Mutations in a minibinder against 8-oxo-dGTP diphosphatase

The target is 8-oxo-dGTP diphosphatase from Pseudonocardiaceae, or possibly one domain of it.

Target sequence: MHLAEMADLARQDAADGVEQQIVAALVDVDGRVLLLRRCAGDSRGGEWEFPGGKVDPGEDLNTALHREVREETGLRITGIADYLGSFDYTTASGRFNRQHTWSVRVEPVGEVRLTEHDAHTWVAKADEVPLSPDLAAILEKHLGPVL

Starting binder sequence: LERLRRALRRMSDEEVERLYHAVARESRRLFREKAPAAEQNAVRAILAVVAEEYRFRRMEAYYRRVPGMRYRQ

A model of the two together, with the target as the first chain:
């Protein structure tokens, strides 16, 4: 269980002045990773990302990770494998966010049910869809470099 | 803020990166120190504009390495 490591990350986030923690799940099934496409009407519409989202007030990182994956995809995390690191970004409103990403295992087999995104795909390489440099780096860390 | 956007477009990638990190550090300091909301919001407005340009530069540099893929502005 990664709870102690996640608690340490949360303490560091507070010390660093992080205004919003984001959790994200790299869902790998047989060497292919799930990506979701942002709705066309949303900020950065059409960009691809990992399942994930904002940590709610008072919510720990583990709970947020399980909740967001279930809410956005209908998939249930059955295990957390590796911590794939973090990156910081600034929102359109100028707020300081930090995303943490873990590789995860999921159940049930086969069916993704979207609630907040307009498409999904399974990729074996980071260059199959448009990704930000930060997300591409995480994906390459897990799958291996494209070039 | 539109003048800031135009000025940013003339800056080098390295200058934009430096400016982004400097403004981001100031915004984080004000947040940690619980500075008055007006002061925080003034810096956030500047940061949002600088961050937009910085993100664009990073996306552009990345997609130069991936032939045939287009980023979105």
């Amino acid at each position: 269980m990664h709870l102690a490591e996640m608690a340490d990350l949360a303490r560091q986030d507070a010390a660093d002045g992080v205004e919003q923690q984001i959790v994200a799940a790299l869902v790998d099934v047989d060497g292919r990773v799930l990506l979701l496409r942002r709705c066309a009407g949303d900020s950065r519409g059409g960009e691809w990302e990992f399942p994930g989202g904002k940590v709610d007030p008072g919510e720990d990182l583990n709970t947020a990770l399980h909740r967001e994956v279930r809410e956005e995809t209908g998939l249930r995390i059955t295990g957390i494998a590796d911590y794939l690191g973090s990156f910081d970004y600034t929102t359109a409103s100028g707020r300081f966010n930090r995303q943490h990403t873990w590789s995860v295992r999921v159940e049930p087999v086969g069916e993704v049910r979207l609630t907040e995104h307009d498409a999904h795909t399974w990729v074996a390489k980071a260059d199959e869809v448009p990704l930000s440099p930060d997300l591409a780096a995480i994906l390459e860390k897990h799958l291996g470099p494209v070039l | 803020l539109e003048r800031l956007r135009r000025a940013l477009r003339r800056m080098s990638d390295e200058e934009v990166e430096r400016l982004y990190h400097a403004v981001a550090r100031e915004s984080r300091r004000l947040f940690r120190e619980k500075a008055p909301a007006a002061e925080q919001n003034a810096v956030r407005a500047i940061l949002a504009v600088v961050a937009e340009e910085y993100r664009f530069r990073r996306m552009e540099a990345y997609y130069r390495r991936v032939p045939g893929m287009r980023y979105r502005q």

All structures are computed, and every statement about binding is a prediction from a modelled interface, not a measurement.

The first design carries Arg28Tyr/Met69Leu and is predicted to weaken binding greatly relative to the starting binder, which remains the incumbent. Binder Arg28 originally rests against target Phe96, and Met69 against target Asp127, Val129 and Pro130. The mutant cannot be placed reliably, and neither mutation can be singled out.

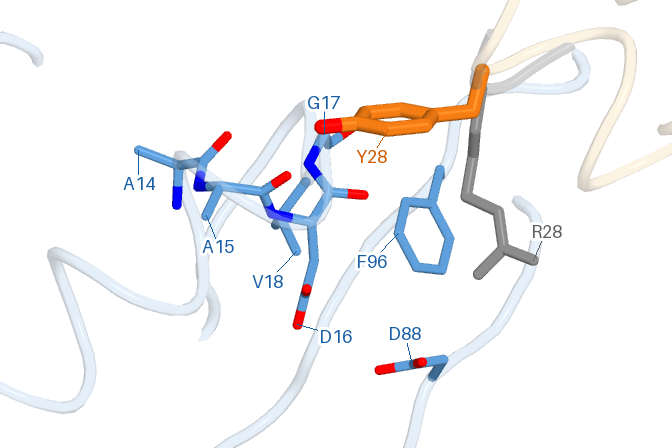
Arg28Tyr overlaid on the earlier pose near target Asp16, Gly17 and Phe96, with the old side chain gray, the new one orange and target residues blue. These views use one predicted model apiece and draw its polar contacts as dashes; the text follows the consensus of the predictions, so the two can differ.

With Phe31Leu/Arg44Glu, predicted affinity falls sharply. In the incumbent, binder Phe31 covers target Gly17 and Glu19, and binder Arg44 forms a salt bridge with that glutamate. No dependable pose emerges. Reversing the charge could turn attraction into repulsion, although the smaller residue at 31 may also contribute.

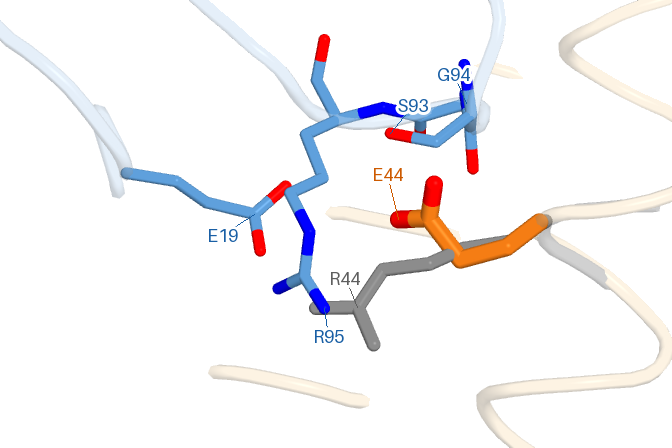
Arg44Glu overlaid on the earlier pose near target Glu19, Gly94 and Arg95.

Ala37Glu is superior by the score and becomes the incumbent. Neither side chain at this position in the binder's third helix touches the target consistently, so the contacts do not explain the gain.

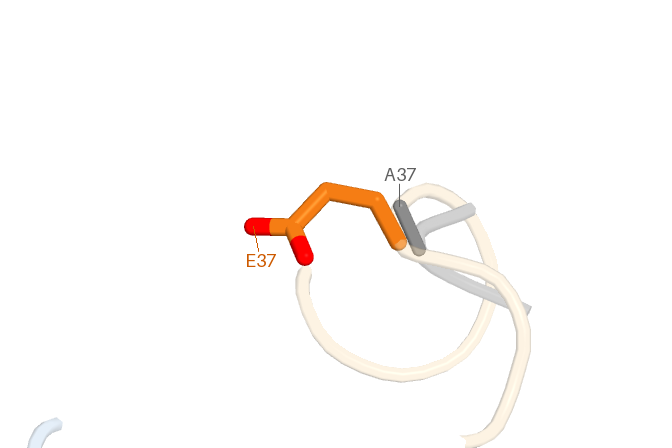
Ala37Glu, with no target residue near enough to draw.

The modelled interface deteriorates severely with Arg28Tyr/Arg44Leu, and the binding mode becomes uncertain. Leucine cannot reproduce binder Arg44's salt bridge to target Glu19, while tyrosine puts a rigid ring where a flexible chain met target Phe96. Either could be responsible.

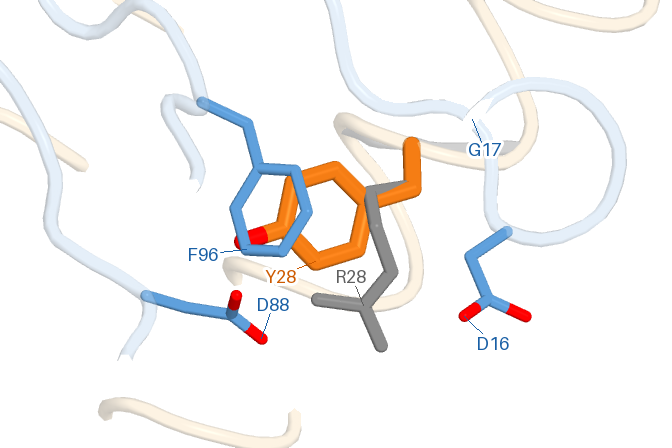
Arg28Tyr overlaid on the earlier pose near target Asp16, Gly17, Asp88 and Phe96.

Met59Arg is predicted to diminish binding greatly. The methionine lies against target Ser132 and Pro133, whereas the mutant has no reliable pose. One possible cause is crowding of positive charge, since binder Arg55 is one turn away and already close to the target's Arg44.

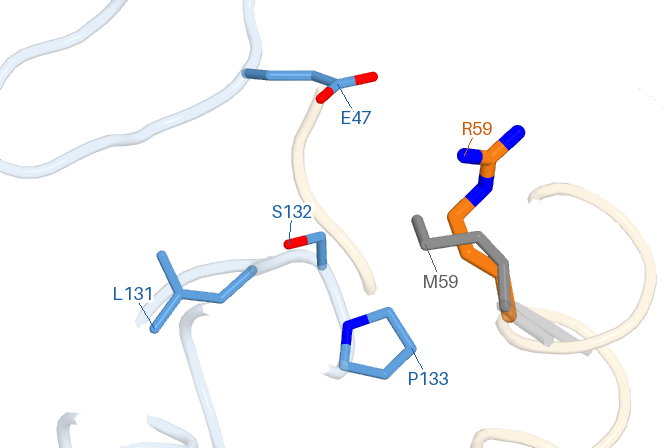
Met59Arg overlaid on the earlier pose near target Glu47, Ser132 and Pro133.

Leu47Tyr/Tyr71Phe is far inferior by the score. Binder Leu47 sits against target Thr90, while Tyr71 only grazes target Pro130. An aromatic ring may be too bulky beside Thr90, but the paired mutations and an unresolved pose leave this open.

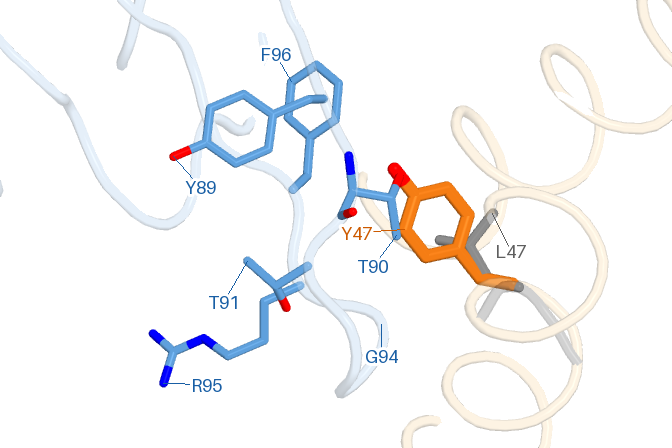
Leu47Tyr overlaid on the earlier pose near target Tyr89, Thr90 and Phe96.

Predicted affinity falls steeply for Ala51Ser/Tyr63Leu, which yields no trustworthy complex. Serine adds a polar group where binder Ala51 meets target Thr90, and leucine lacks the hydroxyl with which Tyr63 can hydrogen-bond to the backbone of target Leu131.

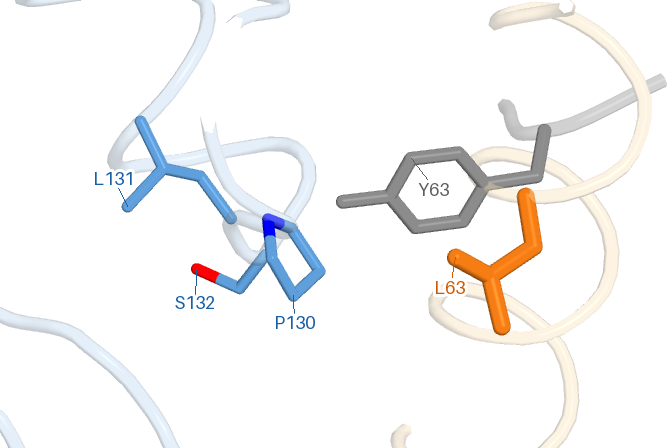
Tyr63Leu near target Pro130, Leu131 and Ser132.

Tyr63Glu is predicted to weaken binding drastically, and the binder's placement is uncertain. Glutamate is shorter than tyrosine and normally cannot donate a hydrogen bond, so it is probably a poor partner for the backbone of target Leu131.

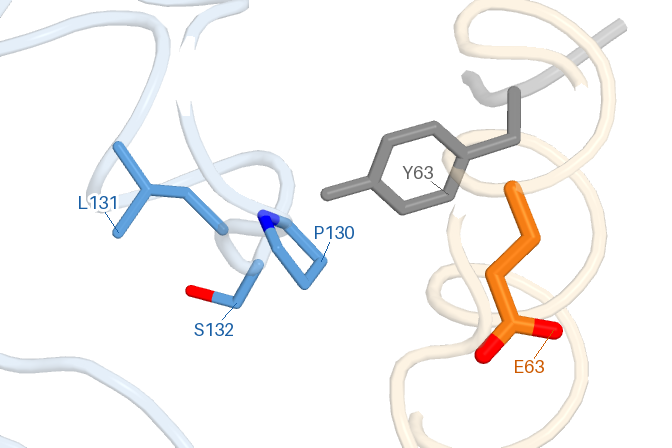
Tyr63Glu near target Pro130, Leu131 and Ser132.

Arg28Gln leaves predicted affinity essentially unchanged, and the incumbent stays. Glutamine preserves the contact with target Phe96 and adds a hydrogen bond to the backbone of target Asp16. A positive charge therefore seems dispensable here.

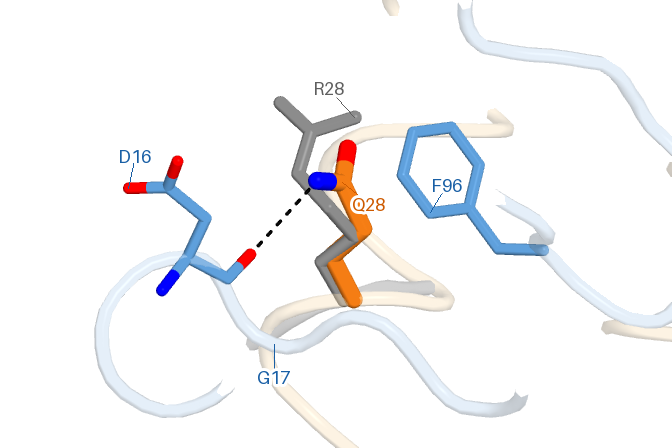
Arg28Gln near target Asp16, Gly17 and Phe96.

Tyr63Leu on its own is inferior by the score. The hydrogen bond to target Leu131 disappears, and leucine finds no lasting contact in its place. The loss is milder than with Ala51Ser/Tyr63Leu, suggesting that the serine adds to the damage in that pair.

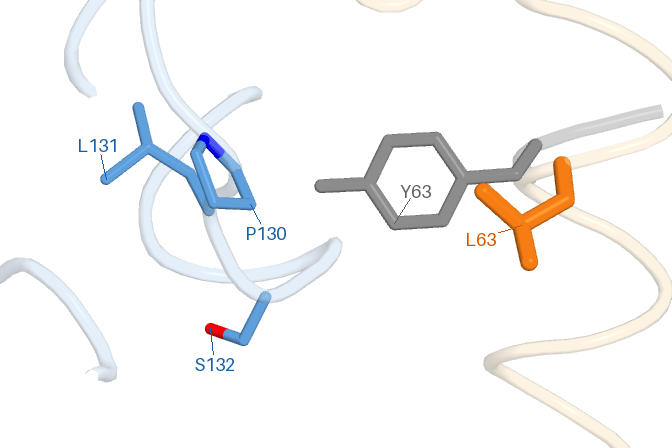
Tyr63Leu beside target Pro130, Leu131 and Ser132.

With Arg55Gln/Met59Arg, the modelled interface improves, and both mutations enter the incumbent. Binder Arg55 had a salt bridge to target Glu47 but lay near the like-charged target Arg44; Gln55 instead hydrogen-bonds to the backbone of target Thr90. Arg59 gives up methionine's packing and only brushes target Glu47 and Pro133. Elsewhere, binder Arg28 gains a hydrogen bond to the target Asp16 backbone, and Arg32 leaves target Gly17. Because Met59Arg alone fares so poorly, arginine at 59 may be acceptable only once the charge at 55 is gone.

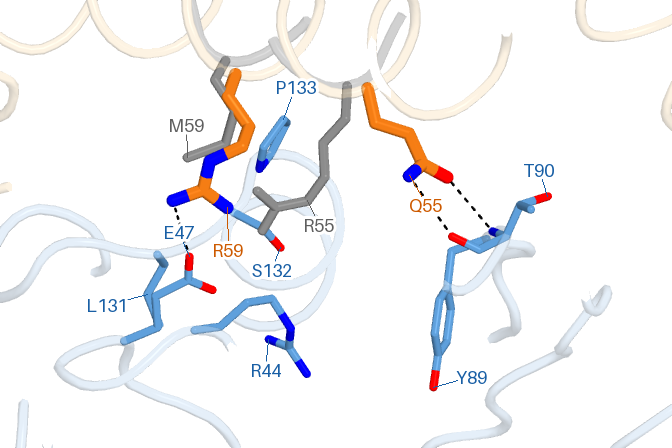
Arg55Gln/Met59Arg near target Arg44, Glu47, Thr90 and Pro133.

Arg58Trp is predicted to diminish binding severely and gives no convincing pose. Binder Arg58 forms a salt bridge with target Asp134, at the start of a helix, and a bulky neutral indole presumably cannot replace that pairing.

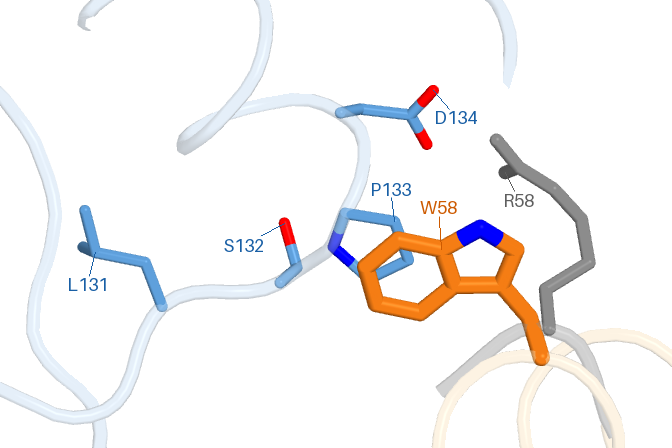
Arg58Trp overlaid on the earlier pose near target Pro133 and Asp134.

For Arg28Ile, predicted affinity falls a long way. Isoleucine still touches target Phe96 but loses Gly17 and the hydrogen bond to Asp16. Binder Ala24 and Phe31 also lose target Phe96 and Val18, respectively, although Arg32 regains Gly17. Given the tolerance for glutamine, position 28 seems to need a flexible hydrogen-bond donor.

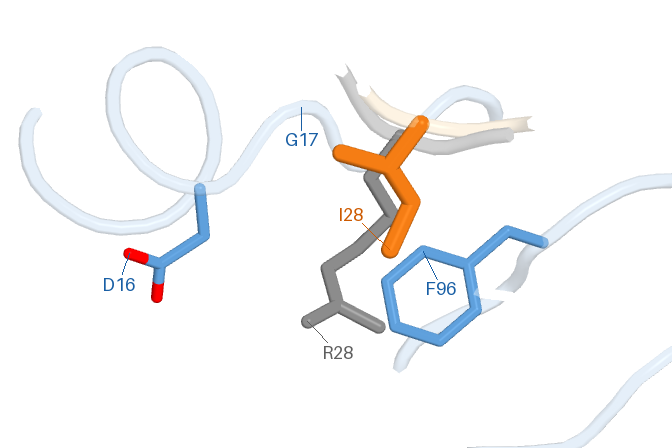
Arg28Ile near target Asp16, Gly17 and Phe96.

The modelled interface deteriorates markedly with Gln55Trp, leaving the pose undetermined. Tryptophan probably cannot reproduce glutamine's hydrogen bond to the target Thr90 backbone, and it may be too large for the space.

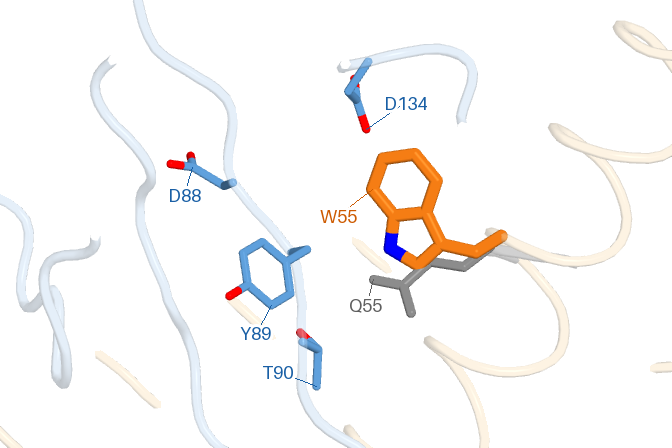
Gln55Trp overlaid on the earlier pose near target Asp88, Tyr89, Thr90 and Asp134.

Glu37Tyr/Tyr62Met is greatly inferior by the score. It removes binder Glu37, now in marginal contact with target Arg95, and the Tyr62 ring that lies on target Pro133 and Ala136. Aromatic rings often pack well on proline, but the mutant has no credible pose and the two effects cannot be separated.

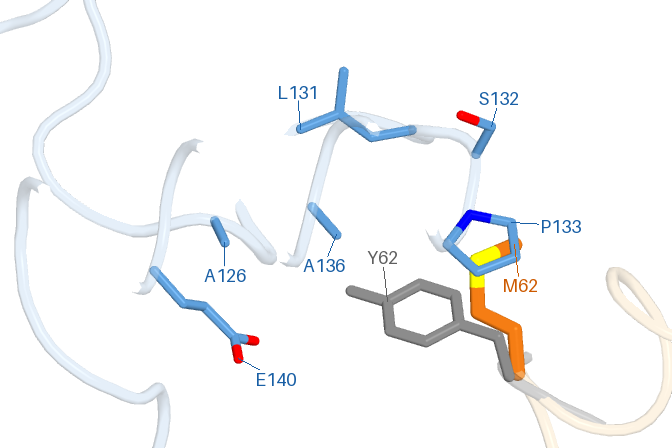
Tyr62Met overlaid on the earlier pose near target Pro133, Ala136 and Glu140.

Ala51Gly makes no appreciable difference to predicted binding and is not kept. Glycine loses alanine's contact with target Thr90, which suggests that this methyl group contributes little.

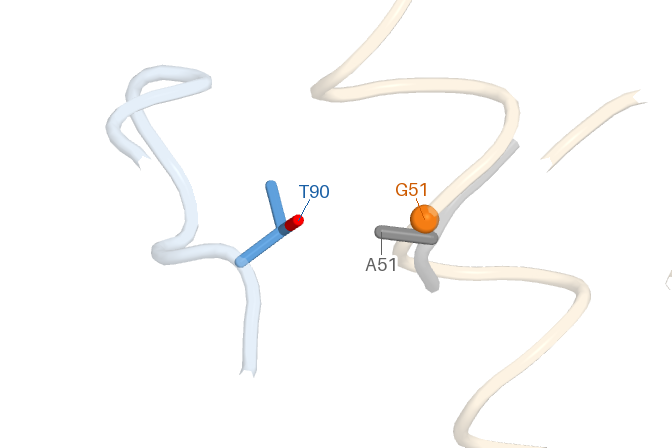
Ala51Gly beside target Thr90.

Pro67Phe is predicted to strengthen binding and joins the incumbent. The proline, at the end of the binder's third helix, has no persistent target contact, whereas phenylalanine lies against target Asp127 and Pro130. Binder Tyr63 gains packing on target Leu131, while Met69 releases target Asp127 and Val129. The ring plausibly covers this loop better than the methionine did.

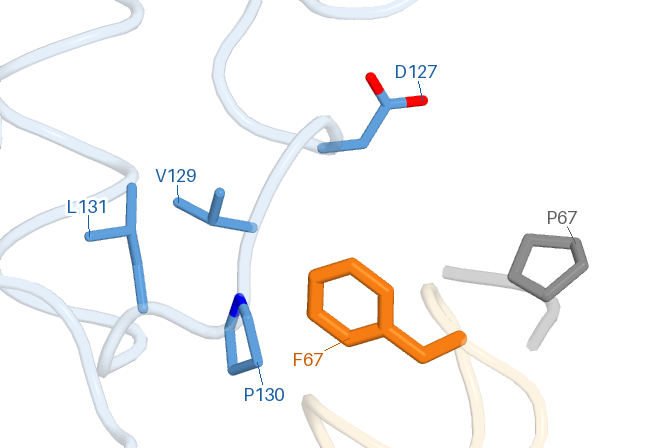
Pro67Phe near target Asp127, Val129, Pro130 and Leu131.

Predicted affinity falls heavily with Ser27Asp. Neither residue engages the target steadily, so the effect appears indirect. Binder Tyr20 loses its hydrogen bond to target Thr90, Ala24 leaves target Phe96 and Arg28 leaves target Gly17, while Phe31 picks up target Asp16. The new charge may shift the binder's second helix.

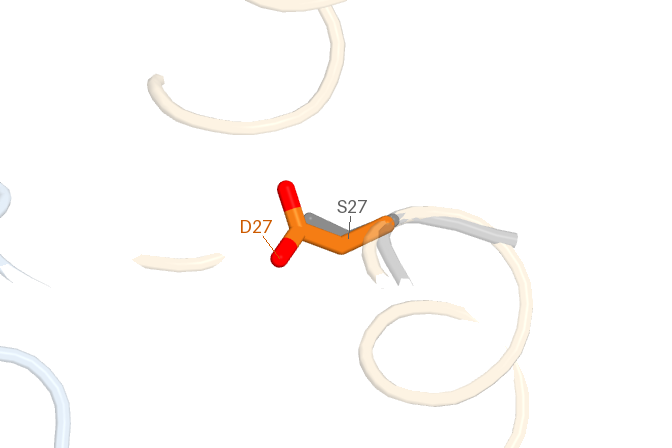
Ser27Asp with the old binder overlaid on the new pose and no target residue near enough to draw.

Arg32Met/Gln55Met is predicted to weaken binding greatly. Binder position 32 moves from target Ala15 to Gly17, and Met55 loses the hydrogen bond to target Thr90 without a stable replacement. Binder Arg28 also loses its hold on target Asp16 and Gly17, and Ala24 its contact with Phe96. Neither mutation is isolated.

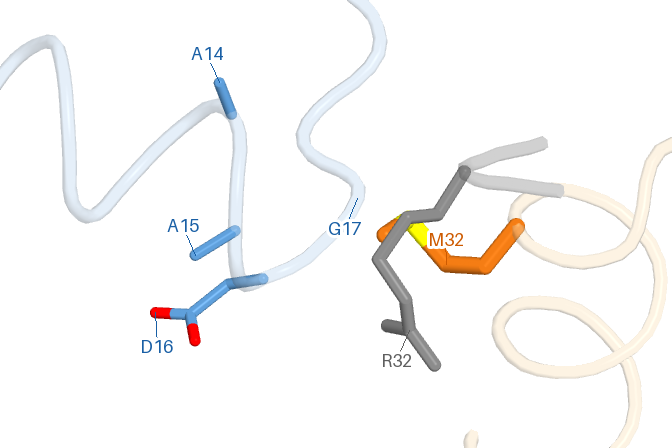
Arg32Met near target Ala14, Ala15, Asp16 and Gly17.

The best design carries Ala37Glu/Arg55Gln/Met59Arg/Pro67Phe and is far superior to the starting binder by the score. In its confidently modelled interface, binder Arg59 forms a salt bridge with target Glu47, although it lies near the target's Arg44.

Final binder sequence: LERLRRALRRMSDEEVERLYHAVARESRRLFREKAPEAEQNAVRAILAVVAEEYQFRRREAYYRRVFGMRYRQ

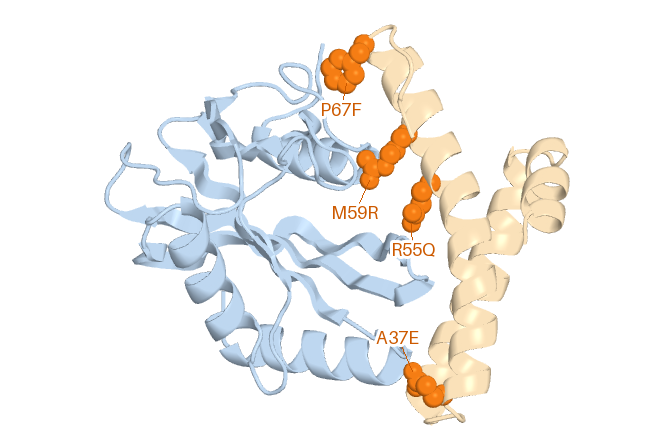
The final complex, with the target pale blue, the binder pale orange and side chains that differ from the start shown as orange spheres.

The predictions favor hydrogen bonds to the target's backbone: arginine or glutamine at binder position 28 for Asp16, glutamine at 55 for Thr90 and tyrosine at 63 for Leu131. They also favor arginines facing the target's acids, at 58 for Asp134, at 59 for Glu47 when 55 is glutamine, and, on evidence from paired mutations only, at 44 for Glu19. Phenylalanine at 67 suits target Pro130, and glutamate at 37 helps for unclear reasons. Binder Tyr20, Phe31, Leu47 and Tyr62 complete the modelled interface but are not tested individually, while position 51 accepts alanine or glycine.

The predictions disfavor tryptophan at 55 or 58, isoleucine at 28, leucine or glutamate at 63, aspartate at 27, and arginines at both 55 and 59.